# Swapping side chains on a minibinder for a sugar transferase

Our target is the PEP-CTERM/EpsH1 system associated sugar transferase.

Target sequence: MKTKLFRTATVSSSLNTLLKGQLKFLNETFEVTAISGEGEDLEEVKRREGVNTFAIAMSRPIAPLKDLSSLLKLYRLFKREKPTIVHSITPKAGLLSMLAAKMAGVPIRIHTFTGLIFPTRKGVMQRLLIAMDKLLCWSATDIYPEGEGVKRDLQRFILQQNP

Starting minibinder: EFFRYRYDFLFEFFRAFSGGGKGGAFFAFVVLFVMMNIYLYVVDDVDDEIVRRYRRDDDDDDEKEEKTEEEAEEFVSFIKENL

Co-folded model of the target and the binder:
Amino acid sequence: MKTKLFRTATVSSSLNTLLKGQLKFLNETFEVTAISGEGEDLEEVKRREGVNTFAIAMSRPIAPLKDLSSLLKLYRLFKREKPTIVHSITPKAGLLSMLAAKMAGVPIRIHTFTGLIFPTRKGVMQRLLIAMDKLLCWSATDIYPEGEGVKRDLQRFILQQNP
Amino acid sequence: EFFRYRYDFLFEFFRAFSGGGKGGAFFAFVVLFVMMNIYLYVVDDVDDEIVRRYRRDDDDDDEKEEKTEEEAEEFVSFIKENL
Repeated sequence: MKTKLFRTATVSSSLNTLLKGQLKFLNETFEVTAISGEGEDLEEVKRREGVNTFAIAMSRPIAPLKDLSSLLKLYRLFKREKPTIVHSITPKAGLLSMLAAKMAGVPIRIHTFTGLIFPTRKGVMQRLLIAMDKLLCWSATDIYPEGEGVKRDLQRFILQQNP
Repeated sequence: EFFRYRYDFLFEFFRAFSGGGKGGAFFAFVVLFVMMNIYLYVVDDVDDEIVRRYRRDDDDDDEKEEKTEEEAEEFVSFIKENL
């Protein structure tokens, strides 16, 4: 029996583009399920990568109740399916799935940072974005920065806070 | 390379409101909920920007496949150590 691995992203185009070929490779070792919002790209991921797929709407526009609903759906999914690993990519899915996975008791929770948003903002907004990235990191067990710029900013502003 | 966040964010966040007693804890929760919703609003379209940047890097097609394979191998190695 293969270890259950859930890969999450906000929209299906992220899974389809950023993880092309990777999901198929991982599915040789793990029982992979790719999770994102609905779309043609999610069906293509299933066909091309040969992995299980599950749709949870995490998309726009502003809908606090809808985002809370997405969080609950992720939580219930993780409680029911009991994946060993949840690995998110992209920020919205990252915050939602890492929080849900922590609350559901998923033992390995990983987020890949493909970029950071807080450096493009100033003042209170920047501090808010940093705080929420810290909440995401707190919810995760491990963090994977993609690229030296992202790694450097994470180390300076988030990972080295109050050592 | 994988990193761990060692700071207890929630403990310190709620501690900042401890001067308000029971009302302070509720207020901290409300503030956190509002901040989360603002964050989710701001990052809602980030996936599209990431995909656009990834696709613009045309001369990296073979390099993209190699990097994806290397990331997957690094992931498997990391999990093997932590399972």

Every structure and binding outcome here is predicted by a model, and none is measured in an assay.

## Ala16Arg + Leu83Tyr

Ala16Arg + Leu83Tyr: predicted binding improves over the starting design. At the binder's tail, Tyr83 keeps leucine's packing against target Ile108 and adds a hydrogen bond to target Asp142. Arg16, in helix 1, makes no lasting contact, so that bond is the likelier explanation, though neither swap is tested alone. This becomes our working design.

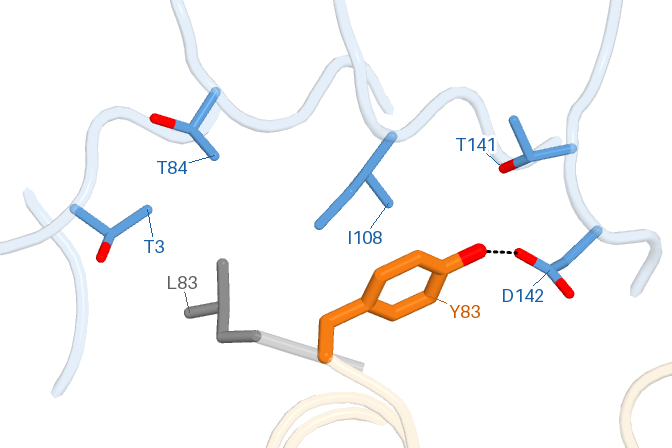
Leu83Tyr, with the old side chain gray, the new one orange, and target residues including Ile108 and Asp142 blue. Each close-up shows one of several predicted models, with close polar atoms joined by dashes; the text counts only contacts that most of the models share.

## Glu71Asn + Phe78Tyr

What Glu71Asn + Phe78Tyr does, basically, is reduce predicted binding. In helix 3, Asn71 removes a negative charge near target Glu146, but gives up packing there and on target Tyr144. Tyr78 hydrogen-bonds to target Asp142 while leaving Ile110. Perhaps the lost packing outweighs the polar gains.

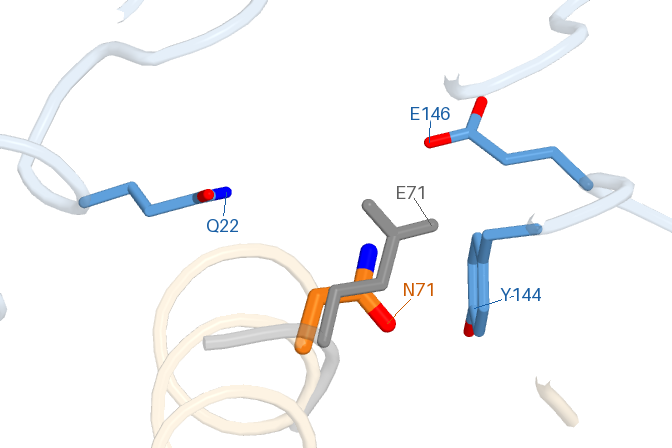
Glu71Asn beside target Gln22, Tyr144 and Glu146.

## Phe3Tyr + Phe9Ile

The Phe3Tyr + Phe9Ile mutant shows reduced binding in the model. In the binder's opening loop, Tyr3 trades packing on target Gln155 for a hydrogen bond to Lys151. In helix 1, Ile9 still reaches target Lys134 and Trp138 but loses Ala131 and Leu135, so the smaller side chain may cover that helix less well.

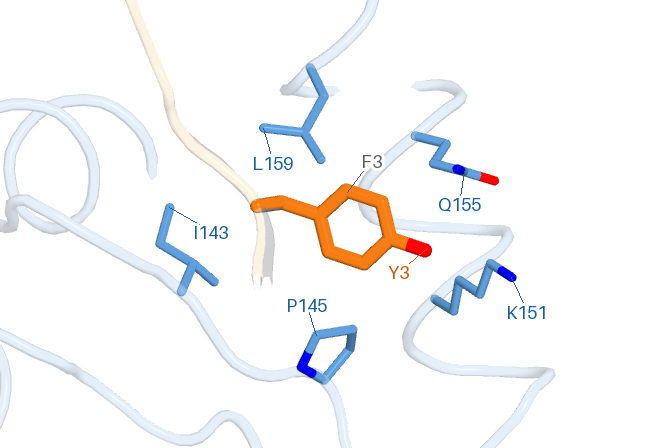
Phe3Tyr among target Pro145, Lys151, Gln155 and Leu159.

## Tyr7Met + Val76Glu

Should the binder carry Tyr7Met + Val76Glu, its affinity is expected to stay about level. Met7 loses tyrosine's hold on target Gln161 and Asn162. Over in helix 3, where valine only grazes the target, Glu76 rests against target Leu26 and Phe30 and hydrogen-bonds to Thr29. Loss and gain may cancel, and we keep neither swap.

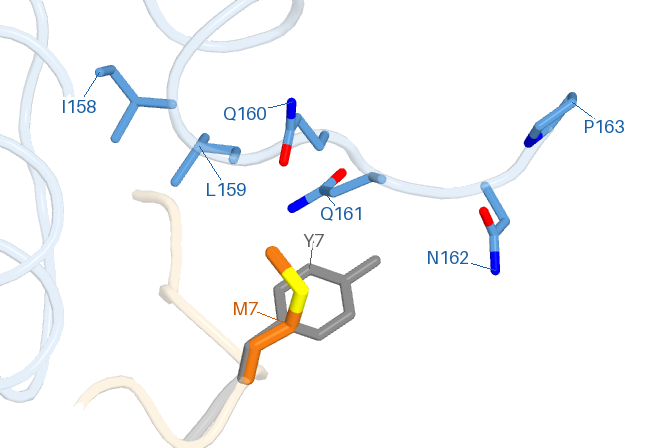
Tyr7Met along the target stretch from Ile158 to Pro163.

## Asp8Ser + Leu10Met

With Asp8Ser + Leu10Met, the binder is predicted to hold the target less firmly. Both positions face target Trp138. Met10 leans on it as leucine does, but the short Ser8 loses aspartate's hydrogen bond, a plausible source of the decline.

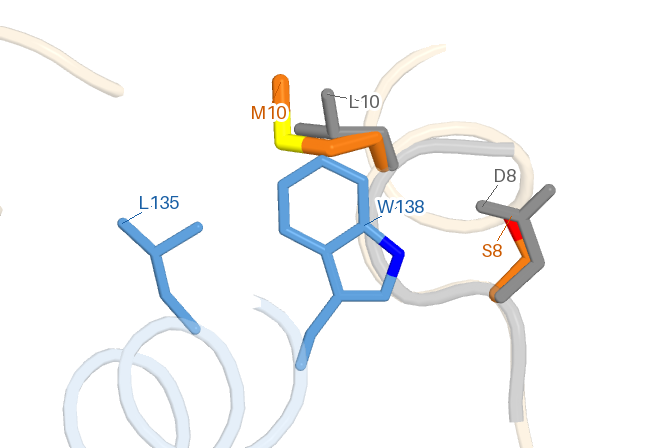
Asp8Ser and Leu10Met near target Leu135 and Trp138.

## Phe3Tyr + Ala72Gly

What Phe3Tyr + Ala72Gly produces is tighter predicted binding. Tyr3 again hydrogen-bonds to target Lys151, while Gly72, in helix 3, largely gives up alanine's contact with target Gln22, Phe25 and Leu26. Remember that Phe3Tyr loses ground when paired with Phe9Ile. So Ile9 may hurt, or Gly72 may help in a way the contacts don't reveal. Tyr3 and Gly72 both join the working design.

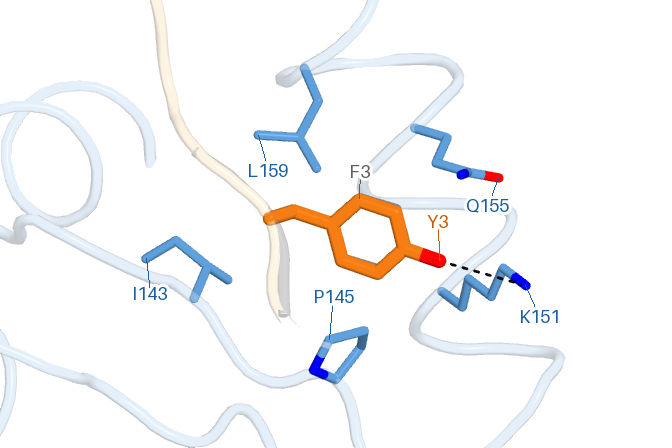
Phe3Tyr with target Ile143, Pro145, Lys151 and Leu159.

## Leu40His + Tyr41Trp

Leu40His + Tyr41Trp: computed binding deteriorates versus the working design. We are now in helix 2, where His40 retains target Lys92, Leu95 and Leu96 but loses Asp67, and Trp41 comes away from target Ile62. Further along, binder Asp47 loses its hydrogen bonds to the backbone of target Thr10 and Val11, suggesting that the helix sits less well.

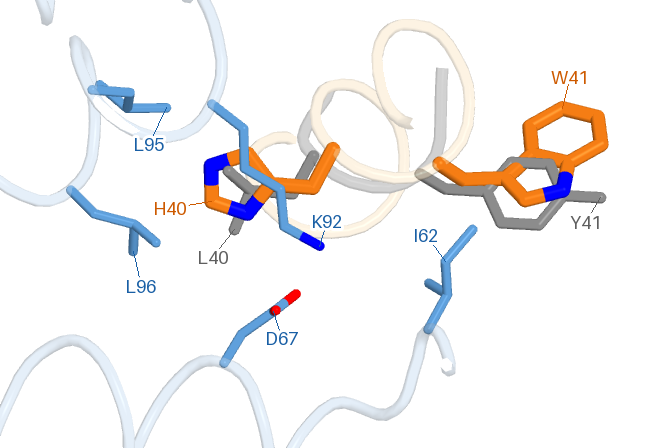
Leu40His and Tyr41Trp near target Ile62, Asp67, Lys92, Leu95 and Leu96.

## Tyr5Phe + Phe9Ile

What Tyr5Phe + Phe9Ile does is cut predicted binding sharply. Yet both positions keep their partners, including target Lys134 and Trp138, and the only contact lost is between binder Tyr7 and target Pro163. That hardly explains so large a drop. Ile9 is again part of a losing pair, but the missing hydroxyl at position 5 could matter too.

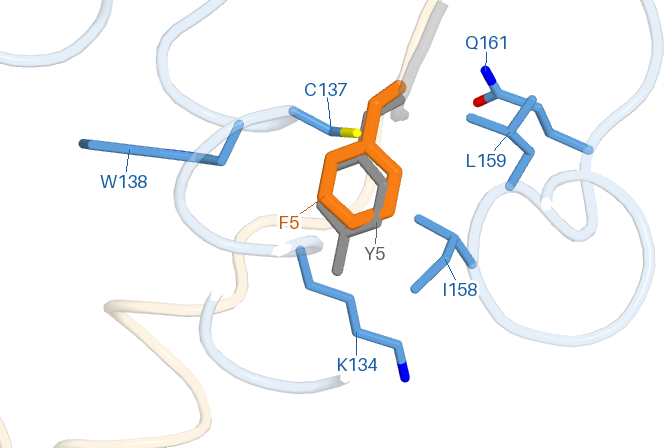
Tyr5Phe amid target Lys134, Cys137, Trp138, Ile158 and Leu159.

## Tyr41Asp + Asp48Glu

The Tyr41Asp + Asp48Glu mutant shows essentially unchanged binding in the model. Asp41 lets go of target Ile62, and Glu48 loses an already faint touch on target Val11 and Ser13. These helix 2 positions seem to contribute little, which makes His40 the stronger suspect in Leu40His + Tyr41Trp. The working design stays as it is.

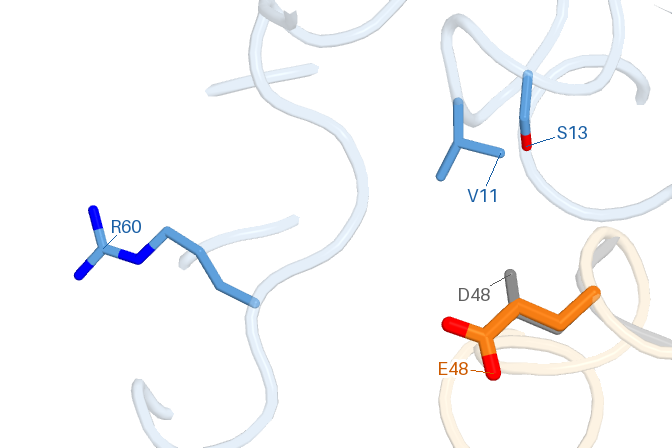
Asp48Glu near target Val11, Ser13 and Arg60.

## Tyr3Glu + Tyr7Thr

Should the binder carry Tyr3Glu + Tyr7Thr, its affinity is predicted to fall steeply. Glu3 keeps the backbone hydrogen bond to target Ile143 and finds Gln155, but abandons Pro145, Lys151 and Leu159. Thr7 settles on target Trp138, giving up Gln161 through Pro163. Without those rings, the opening loop probably covers too little surface.

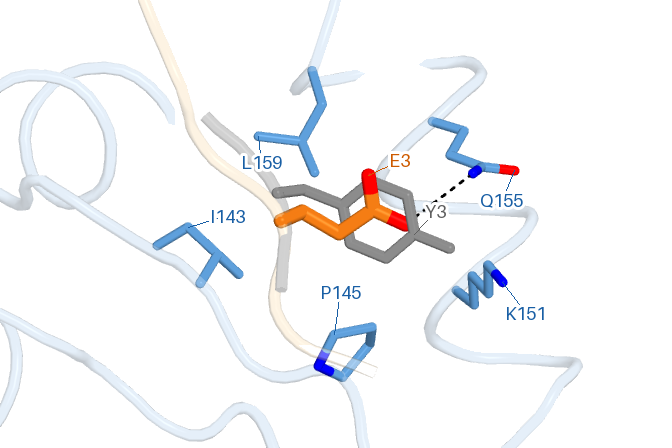
Tyr3Glu with target Ile143, Pro145, Lys151, Gln155 and Leu159.

## Asp8Glu + Asp45Asn

With Asp8Glu + Asp45Asn, the modelled binder holds the target less firmly. Glu8 preserves the charge but loses the hydrogen bond to target Trp138, while Asn45, in helix 2, sheds only a glancing contact with target Arg60. Serine and glutamate both miss that bond, so position 8 may need aspartate's particular reach.

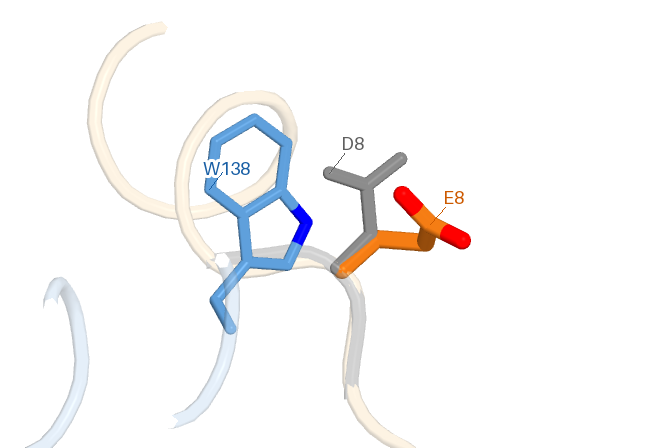
Asp8Glu beside target Trp138.

## Tyr5Met + Leu40Ile

What Tyr5Met + Leu40Ile produces is much weaker predicted binding. Met5 gains a backbone hydrogen bond with target Thr141 but leaves Lys134, Trp138 and Ile158. Ile40, which branches closer to the backbone than leucine, no longer reaches target Leu95 and Leu96. Both sites give up hydrophobic packing, and the new contacts apparently cannot make up for it.

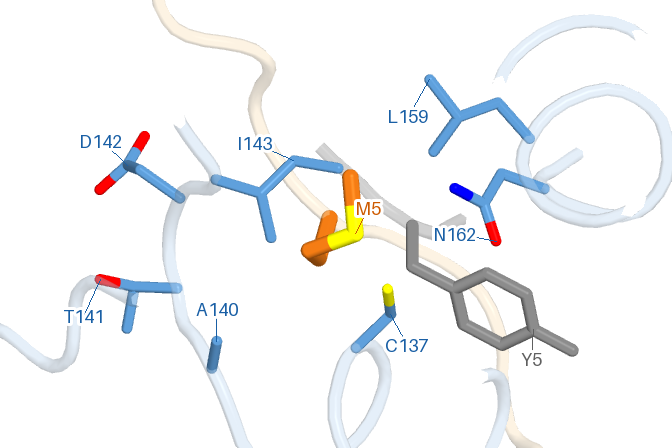
Tyr5Met among target Cys137, Ala140, Thr141, Ile143 and Leu159.

## Phe2Pro + Tyr54Leu

Phe2Pro + Tyr54Leu: predicted binding deteriorates badly versus the working design. Pro2 keeps target Tyr144 but loses Ile110, whereas Leu54, in helix 2, retains target Thr17 and Leu18. Binder Glu71 also slips off target Tyr144 and Glu146. Proline removes an aromatic ring and restricts the backbone, which could unsettle the loop, though we cannot clear Leu54.

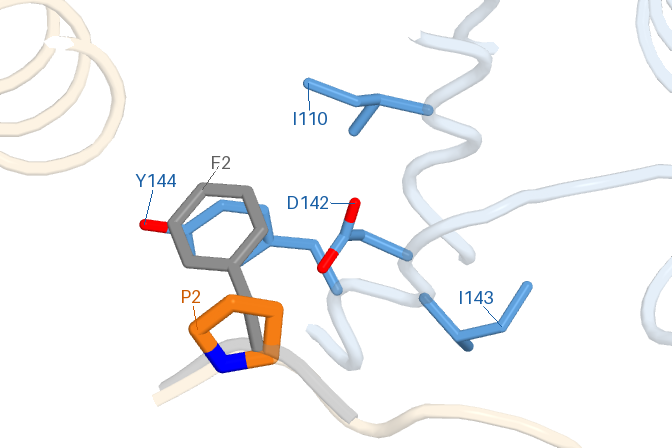
Phe2Pro near target Ile110, Asp142, Ile143 and Tyr144.

## Glu1Trp + Tyr83Trp

What Glu1Trp + Tyr83Trp does, basically, is lower computed binding. Position 1 only brushes the target either way. Trp83 keeps the contacts with target Ile108 and Asp142 and even adds Thr141. Neither site offers a clear explanation, although binder Tyr7 does lose packing against target Gln161 and Pro163.

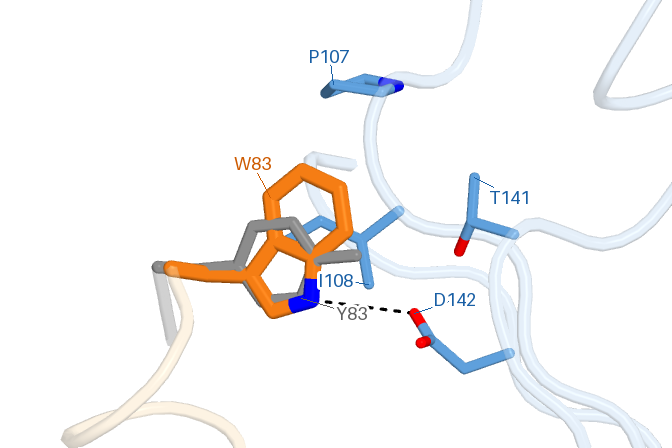
Tyr83Trp beside target Pro107, Ile108, Thr141 and Asp142.

## Tyr39Glu + Tyr83Leu

The Tyr39Glu + Tyr83Leu mutant shows greatly reduced predicted binding. The model cannot place it reliably, so its contacts are unknown. In the working design, Tyr39 of helix 2 lies against target Leu95, Leu129 and Met132 and hydrogen-bonds to Asp133. Glutamate would put a negative charge among greasy side chains and beside another acid. Since the starting design docks with Leu83, Glu39 is probably the larger problem.

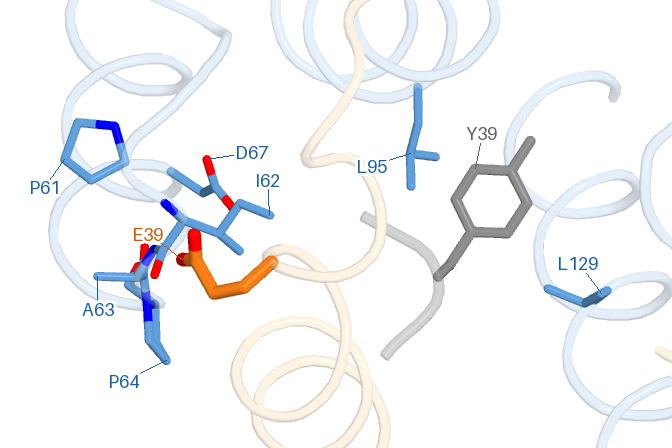
Tyr39Glu, laid onto the working design's pose, with target residues including Pro64, Asp67, Leu95 and Leu129.

## What this target wants

The best design overall carries Phe3Tyr + Ala16Arg + Ala72Gly + Leu83Tyr. It is predicted to bind better than the start, with a confidently modelled interface.

Final sequence: EFYRYRYDFLFEFFRRFSGGGKGGAFFAFVVLFVMMNIYLYVVDDVDDEIVRRYRRDDDDDDEKEEKTEEEGEEFVSFIKENY

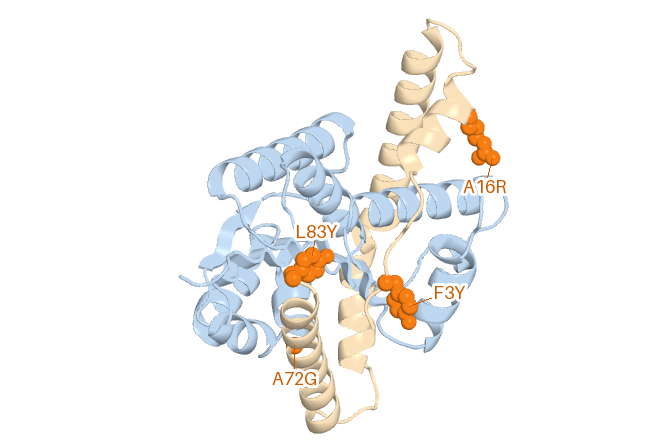
The final complex, with the target pale blue, the binder pale orange, and side chains that differ from the start as orange spheres.

So what do the predictions favor? Our swaps come in pairs, so each preference is an inference. In and just after the binder's opening loop, they favor aromatic rings at 2, 3, 5 and 9, with Tyr3 reaching target Lys151, and aspartate at 8 for target Trp138.

In helix 2, they favor Tyr39 and Leu40 against the hydrophobic patch around target Leu95. At the far end, they favor Phe78 on target Ile110, and Tyr83, which combines packing with a hydrogen bond. Binder Asp47 and Phe75 make extensive polar and hydrophobic contacts, respectively, but remain untested. Positions 41 and 48 look tolerant, and glycine is acceptable at 72.

The predictions argue against stripping the loop of its rings, putting proline at 2, or placing an acid at 3 or 39. On this target, a new hydrogen bond looks most useful when the hydrophobic packing around it survives.